# Antibody Fv variants against a DNA-binding helix-turn-helix protein

Target, a DNA-binding helix-turn-helix protein from the Terrabacteria group (possibly a single domain): MNKYEVNIYDQIARNIKKYRHEAGITQAVLAERVGVSHEFIRRIESKKGAKTFSVDTIWKISLALNIEVGKLFEIDIDEVVNS

Starting Fv, numbered sequentially along each chain: VH: EVQLVQSGAEVKKPGASVKVSCKASGYNIGFHLTYWVRQAPGQGLEWIGEILRQLGYTNFNEKFKSRATLTVDTSTSTAYLELSSLRSEDTAVYYCARRPRYDYWGQGTLVTVSS VL: DIQMTQSPSSLSASVGDRVTITCKASQNIKNALAWFQQKPGKAPKGLIYSISKLQSGVPSRFSGSGSGTDFTLTISSLQPEDFATYYCQQSRSPRPTFGQGTKVEIK

Predicted structure:
């Protein structure tokens, strides 16, 4: 286990999915709240390819999920290992 | 501490409008979803709609979409539900809430619509 | 819209009894299920979110279970203060919906 080799965008994406599931909403509902397409949220949460997204997008998602933005930056070594 | 305090009871005639306020303390209401729910006498809970002011997001139960308006005044930390063209079946207790993680509810506002 | 159906509509039980209330969704709602308690003349109070996660300050005698379309609220040892109406709610779709409620009366 190597806690220093975490891809921060992959970690943020996993946290988006985690907190979306905790909020009990679909990708489509999240997209509607944020004001983006369903495909945009699907691409963010996808395990395919390299992805990046703006700080503004991260903040808007945190508002739509009703969480503090810092929650999306949590680094959890156990989740990285188990995913 | 988080608290939601609603405006007092209202009595209205059919065809009138009502505007219920929900004042939030302990957080910035503009950055959080505010839900509106009502409960007619002896009935269950009915979702009216929700607002997230910072994102310009509103969403309504189709039943209310043509008659309901949701707003937030960030300077007073107050959310508002306005319901127009009132009918007797709109008689209910109206609640505001901030639900997902902290489950805070206003105390409710009774709106009575009678001729 | 996703319909939420609770059973029973009402029940009577004694203090100390194990009480089970069920909620069925008309389609799969994954983990987007919450339970609320409402006492007469009071606003609803959240008990459980994401099927089984207790809200802060909720006694451990309350538990939730289920998946997909079938969900259960359990009170392991009913107390006098548990007299209330209980509602399930889905938030999977853009338009949240509530079950019709289950009234719990204590003998």
């Amino acid at each position: 286990m190597n806690k220093y080799e975490v891809n921060i965008y992959d970690q943020i994406a996993r946290n988006i999915k985690k907190y979306r599931h905790e909020a009990g909403i679909t990708q489509a509902v999240l997209a509607e709240r944020v004001g983006v397409s369903h495909e945009f949220i699907r691409r963010i949460e996808s395990k395919k390819g390299a992805k990046t997204f703006s700080v503004d997008t991260i903040w808007k998602i945190s508002l739509a999920l009703n969480i503090e933005v810092g929650k999306l930056f949590e680094i959890d070594i156990d989740e990285v290992v188990n995913s | 501490e988080v608290q939601l305090v609603q405006s007092g009871a209202e009595v209205k005639k059919p065809g009138a409008s009502v505007k219920v306020s929900c004042k939030a303390s302990g957080y910035n209401i503009g950055f959080h979803l505010t839900y509106w729910v009502r409960q007619a006498p002896g009935q269950g809970l009915e979702w009216i709609g929700e607002i997230l002011r910072q994102l310009g997001y509103t969403n309504f139960n189709e039943k209310f979409k043509s008659r309901a308006t949701l707003t937030v005044d960030t300077s007073t930390s107050t959310a508002y539900l306005e319901l127009s063209s009132l009918r007797s079946e709109d008689t209910a207790v109206y609640y505001c809430a901030r639900r997902p993680r902290y489950d805070y509810w206003g105390q409710g506002t009774l709106v009575t619509v009678s001729s | 819209d996703i319909q939420m159906t609770q059973s029973p509509s009402s029940l009577s039980a004694s203090v100390g009894d194990r009480v089970t209330i069920t909620c069925k969704a008309s389609q799969n709602i994954k983990n987007a299920l919450a339970w609320f308690q409402q006492k007469p003349g009071k606003a609803p109070k959240g008990l459980i979110y994401s099927i089984s996660k207790l809200q802060s300050g909720v006694p451990s005698r309350f538990s939730g279970s289920g998946s997909g379309t079938d969900f259960t609220l359990t009170i392991s040892s009913l107390q006098p203060e548990d007299f209330a109406t209980y509602y399930c709610q889905q938030s999977r779709s853009p338009r949240p919906t509530f079950g019709q409620g289950t009234k719990v009366e204590i003998k």

All structures and effects described here are computed rather than measured, and may not reflect real binding.

## 1. Heavy F31Y/light Y49F

Against the starting design, heavy F31Y/light Y49F is predicted to leave binding about unchanged. In CDR-H1, Y31 rests against target W59 and L63 just as F31 does, so the added hydroxyl seems to offer little to this nonpolar patch. Light position 49, in the framework, has no steady target contact with either residue. The starting design remains the current lead.

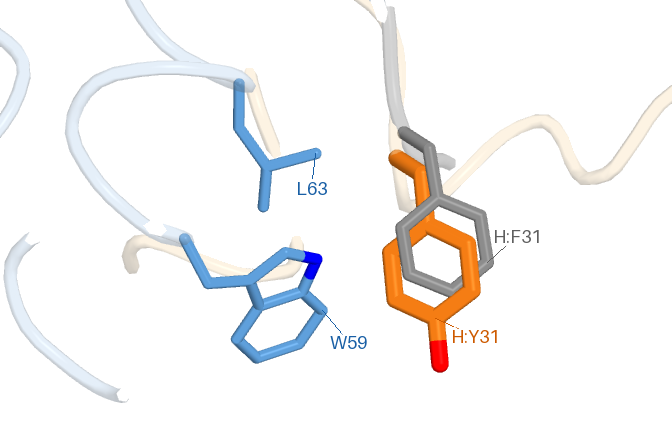
Heavy F31Y beside target W59 and L63, with the old side chain in gray, the new one in orange and target residues in blue. The close-ups each come from a single predicted structure, whose polar contacts are dashed; the text goes by what most predictions agree on, which may be fewer bonds.

## 2. Heavy L52V/Y57E

Relative to the current lead, heavy L52V/Y57E is expected to bind far worse. In CDR-H2, L52 lies against target L63, and Y57 against target E32 and R33. Valine shortens the reach, and glutamate could repel E32, but the variant cannot be placed reliably and the two effects cannot be separated. Neither swap is kept.

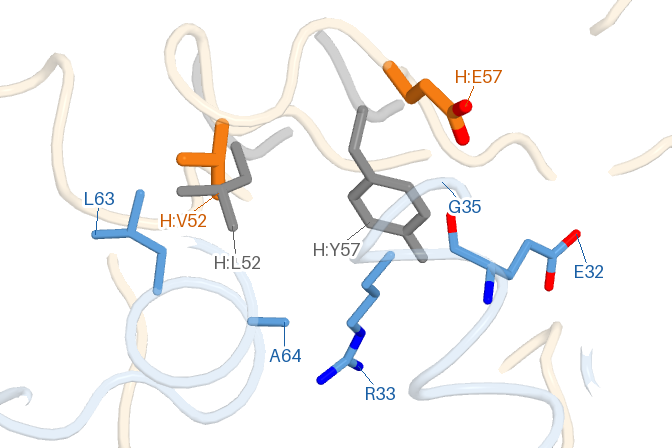
Heavy L52V/Y57E with target E32, R33, G35, L63 and A64.

## 3. Heavy L55F

Introducing heavy L55F sharply lowers predicted affinity. L55, in CDR-H2, nestles against target K60, L63 and A64, whereas the variant has no dependable binding geometry. A bulkier, rigid ring may not fit against this helix. L55 stays.

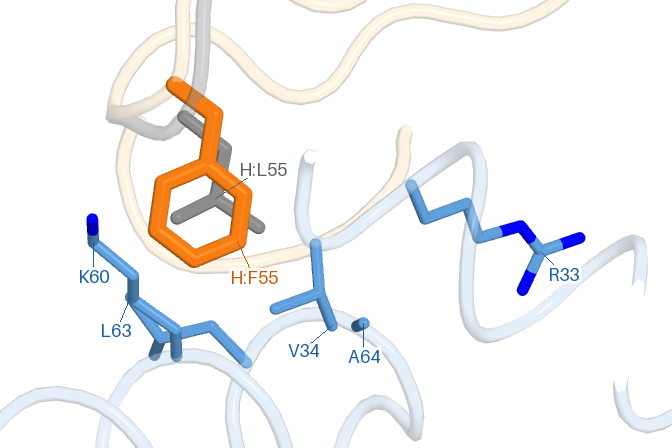
Heavy L55F with target R33, V34, K60, L63 and A64.

## 4. Heavy Y57E/R98N

For heavy Y57E/R98N, predicted binding is much lower, and the modelled arrangement is uncertain. R98, in CDR-H3, makes no steady target contact, although it could support its loop. The loss of Y57 beside target E32 and R33, shared with step 2, is the likelier cause but is not isolated. Both swaps are dropped.

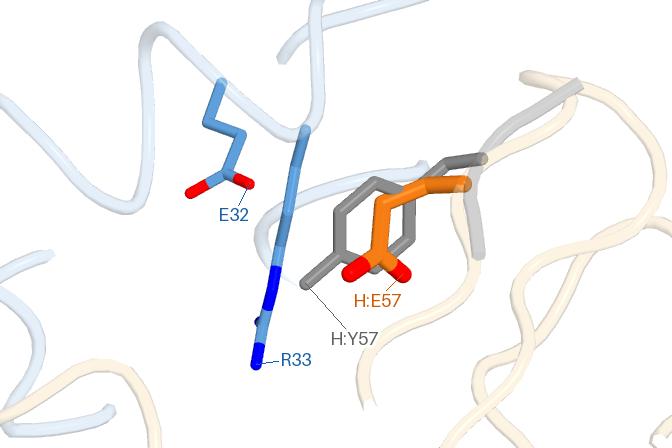
Heavy Y57E with target E32 and R33.

## 5. Heavy Y57L

The model estimates that heavy Y57L greatly diminishes binding, and it finds no convincing placement for the variant. This swap stands alone and adds no charge, so repulsion cannot be the whole explanation at this position. The flat tyrosine ring probably suits the long side chains of target E32 and R33 in a way leucine cannot. Y57 stays.

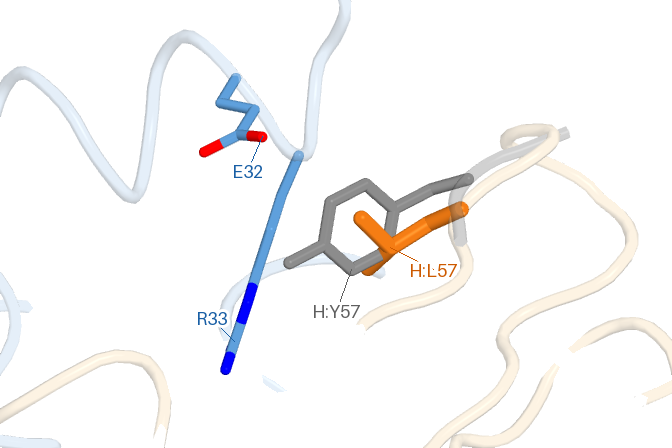
Heavy Y57L with target E32 and R33.

## 6. Heavy F31D

Against the current lead, heavy F31D is predicted to make a poorer binder. F31 covers target W59 and L63, while the variant's position on the target is uncertain. A short, charged aspartate would offer little nonpolar surface and be costly to bury there. The swap is discarded.

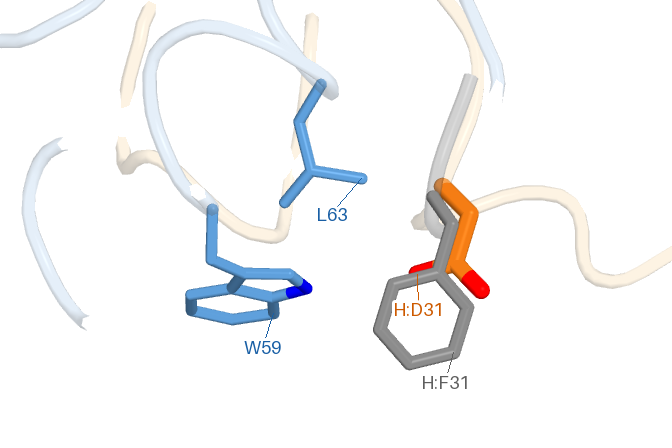
Heavy F31D with target W59 and L63.

## 7. Heavy F31L/light S91H

Relative to the current lead, heavy F31L/light S91H is predicted to bind better. Heavy L31 preserves the contact with target W59 and L63, suggesting that this patch needs nonpolar bulk but not necessarily a ring. In CDR-L3, S91 only grazes target A23, G24 and I25, whereas the longer H91 hydrogen-bonds to the A23 backbone. That bond is a plausible source of the gain, though neither swap is tested alone. Both enter the current lead.

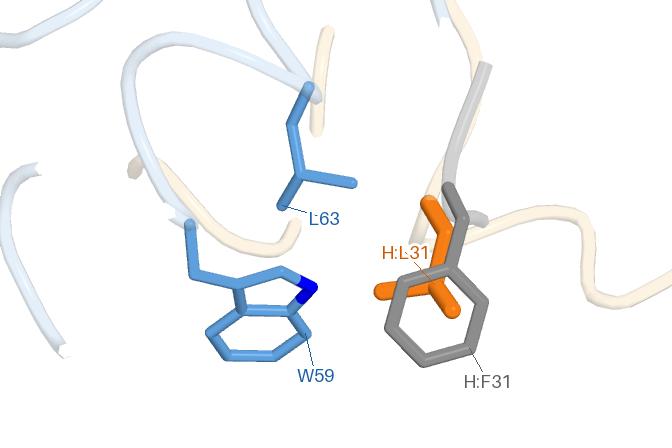
Heavy F31L with target W59 and L63.

## 8. Light R92H

Introducing light R92H markedly lowers predicted affinity. R92, in CDR-L3, hydrogen-bonds to the backbone of target G24 and leans on T26, both in a loop. H92 merely brushes G24, T26 and V29, probably because it lacks the reach and flexibility of arginine. R92 is retained.

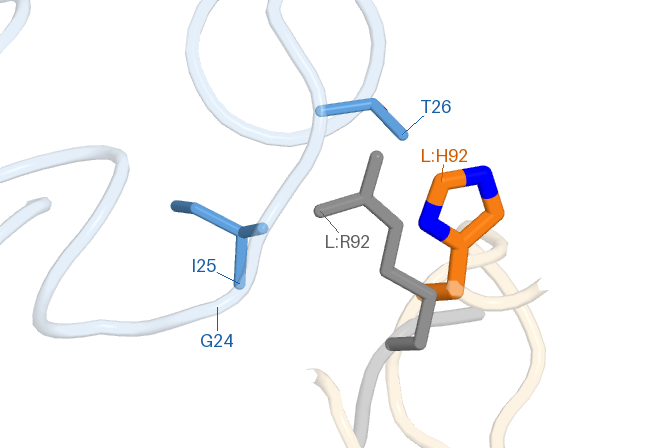
Light R92H with target G24, I25 and T26.

## 9. Heavy R101N/light S50L

For heavy R101N/light S50L, predicted binding is roughly steady. In CDR-H3, N101 loses the faint contact of R101 with target N66. In CDR-L2, L50 gives up the hydrogen bond from S50 to the target E22 backbone and only skims E22 and A23. Meanwhile, heavy L33 comes to rest against target R33. The lost contacts may be minor, or offset by this new one. Neither swap is carried forward.

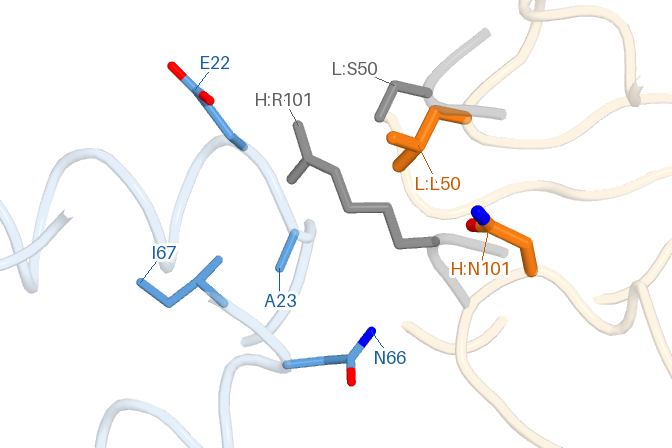
Light S50L and heavy R101N with target E22, A23, N66 and I67.

## 10. Heavy L55F/Y57K

The model estimates that heavy L55F/Y57K severely diminishes binding. The variant has no trustworthy placement. It disturbs both L55, against target K60, L63 and A64, and Y57, against target E32 and R33. Because L55F alone is very damaging in step 3, this result says little about lysine itself. The current lead stands.

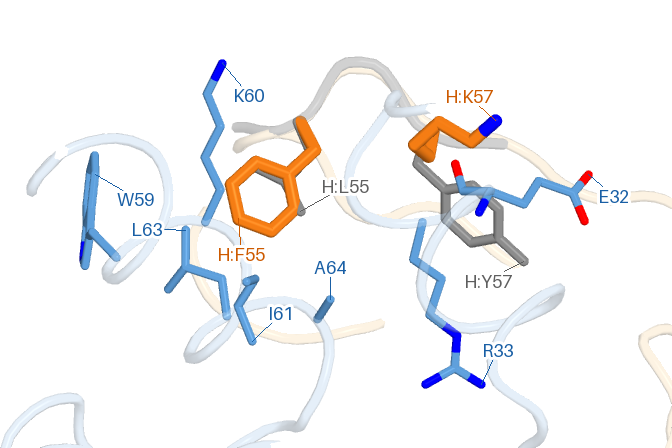
Heavy L55F/Y57K laid onto the earlier design's pose, with target E32, R33, W59, K60, I61, L63 and A64.

## 11. Light S93K/P94L

Against the current lead, light S93K/P94L is predicted to make a better binder. In CDR-L3, S93 scarcely reaches target V29, whereas K93 lies against T26. L94 keeps the contact of P94 with V29 and extends it to E32, and heavy L33 gains contact with target R33. The longer side chains probably cover more of the target, though their shares are unresolved. Both swaps join the current lead.

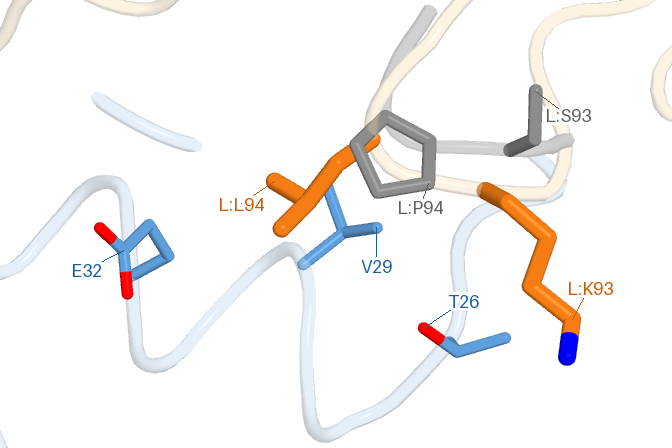
Light S93K/P94L with target T26, V29 and E32.

## 12. Heavy Q54F/Y57E

Relative to the current lead, heavy Q54F/Y57E is expected to bind far worse, with no reliable geometry for the complex. Q54, in CDR-H2, sits against target W59 and L63, where phenylalanine might seem a natural fit. However, Y57 is again removed from target E32 and R33, which could mask any effect of Q54F. Neither swap is kept.

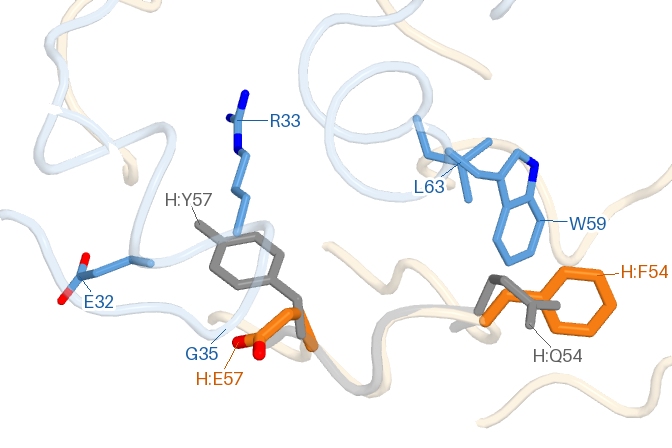
Heavy Q54F/Y57E with target E32, R33, G35, W59 and L63.

## 13. Light R92H

Introducing light R92H, now beside K93 and L94, again sharply lowers predicted affinity. H92 touches target T26 and forms a backbone hydrogen bond with it, but the bond to the G24 backbone disappears, as does the contact of heavy L33 with target R33. Arginine's hold on the loop apparently outweighs any repulsion from nearby target R20. R92 stays.

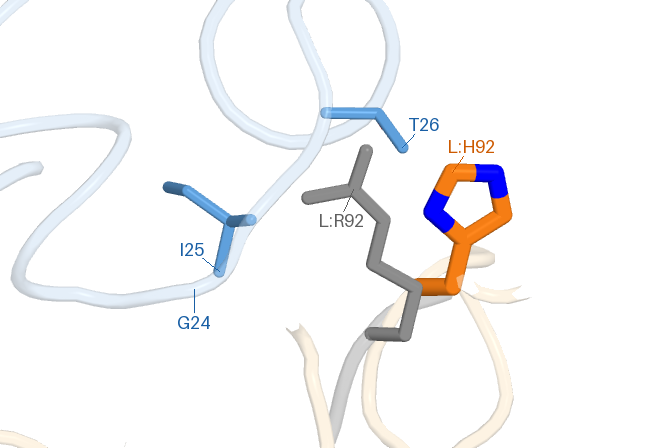
Light R92H with target G24, I25 and T26.

## 14. Heavy H32L/light L94A

For heavy H32L/light L94A, predicted binding is lower. In CDR-H1, leucine cannot reproduce the hydrogen bond from H32 to target N66 and makes only glancing contact. Light A94 seems too short to cover target V29 and E32 as L94 does. Either loss could explain the decline, and both swaps are dropped.

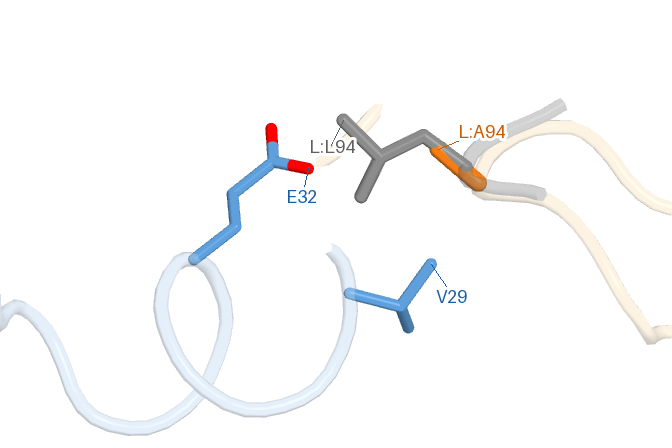
Light L94A with target V29 and E32.

## 15. Heavy P100G

The model estimates that heavy P100G boosts binding. P100, in CDR-H3, presses against target N66, whereas G100 hardly meets it, so the contacts do not explain the gain. Glycine may let the loop relax or relieve crowding. The swap is kept.

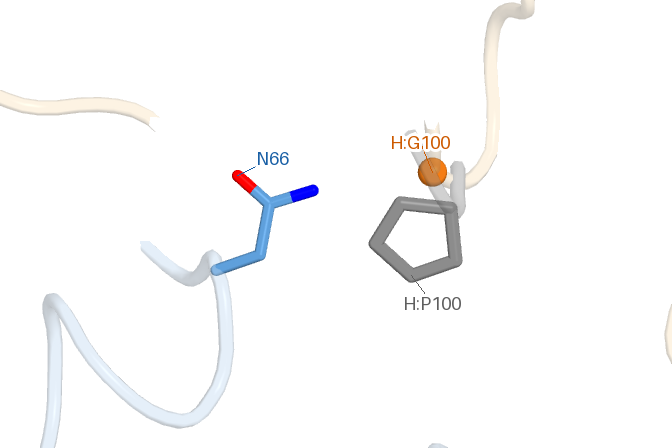
Heavy P100G with target N66.

## Final design and target preferences

The best design carries heavy F31L/P100G and light S91H/S93K/P94L. It is predicted to bind far better than the starting Fv, with a confidently modelled interface.

Final sequence: VH: EVQLVQSGAEVKKPGASVKVSCKASGYNIGLHLTYWVRQAPGQGLEWIGEILRQLGYTNFNEKFKSRATLTVDTSTSTAYLELSSLRSEDTAVYYCARRGRYDYWGQGTLVTVSS VL: DIQMTQSPSSLSASVGDRVTITCKASQNIKNALAWFQQKPGKAPKGLIYSISKLQSGVPSRFSGSGSGTDFTLTISSLQPEDFATYYCQQHRKLRPTFGQGTKVEIK

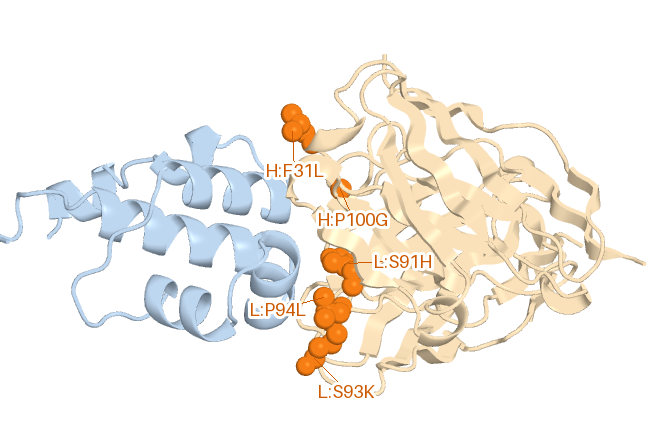
The final complex, with the target in pale blue, the binder in pale orange and side chains that differ from the start as orange spheres.

On the heavy chain, the predictions favor covering the target helix that bears W59, K60, L63 and A64. Position 31 accepts leucine or an aromatic residue, with Q54 alongside and the moderately sized L55 completing the contact. Y57 appears to need its ring against target E32 and R33. Near target N66, glycine is preferred to proline at position 100.

On the light chain, they favor hydrogen bonds from N31, H91 and R92 to the target backbone between H21 and I25, with small A32 against target G24. The longer side chains of K93 and L94 cover target T26, V29 and E32.

The predictions argue against aspartate at heavy 31, phenylalanine at heavy 55, replacing heavy Y57, histidine at light 92, and the combination heavy H32L/light L94A.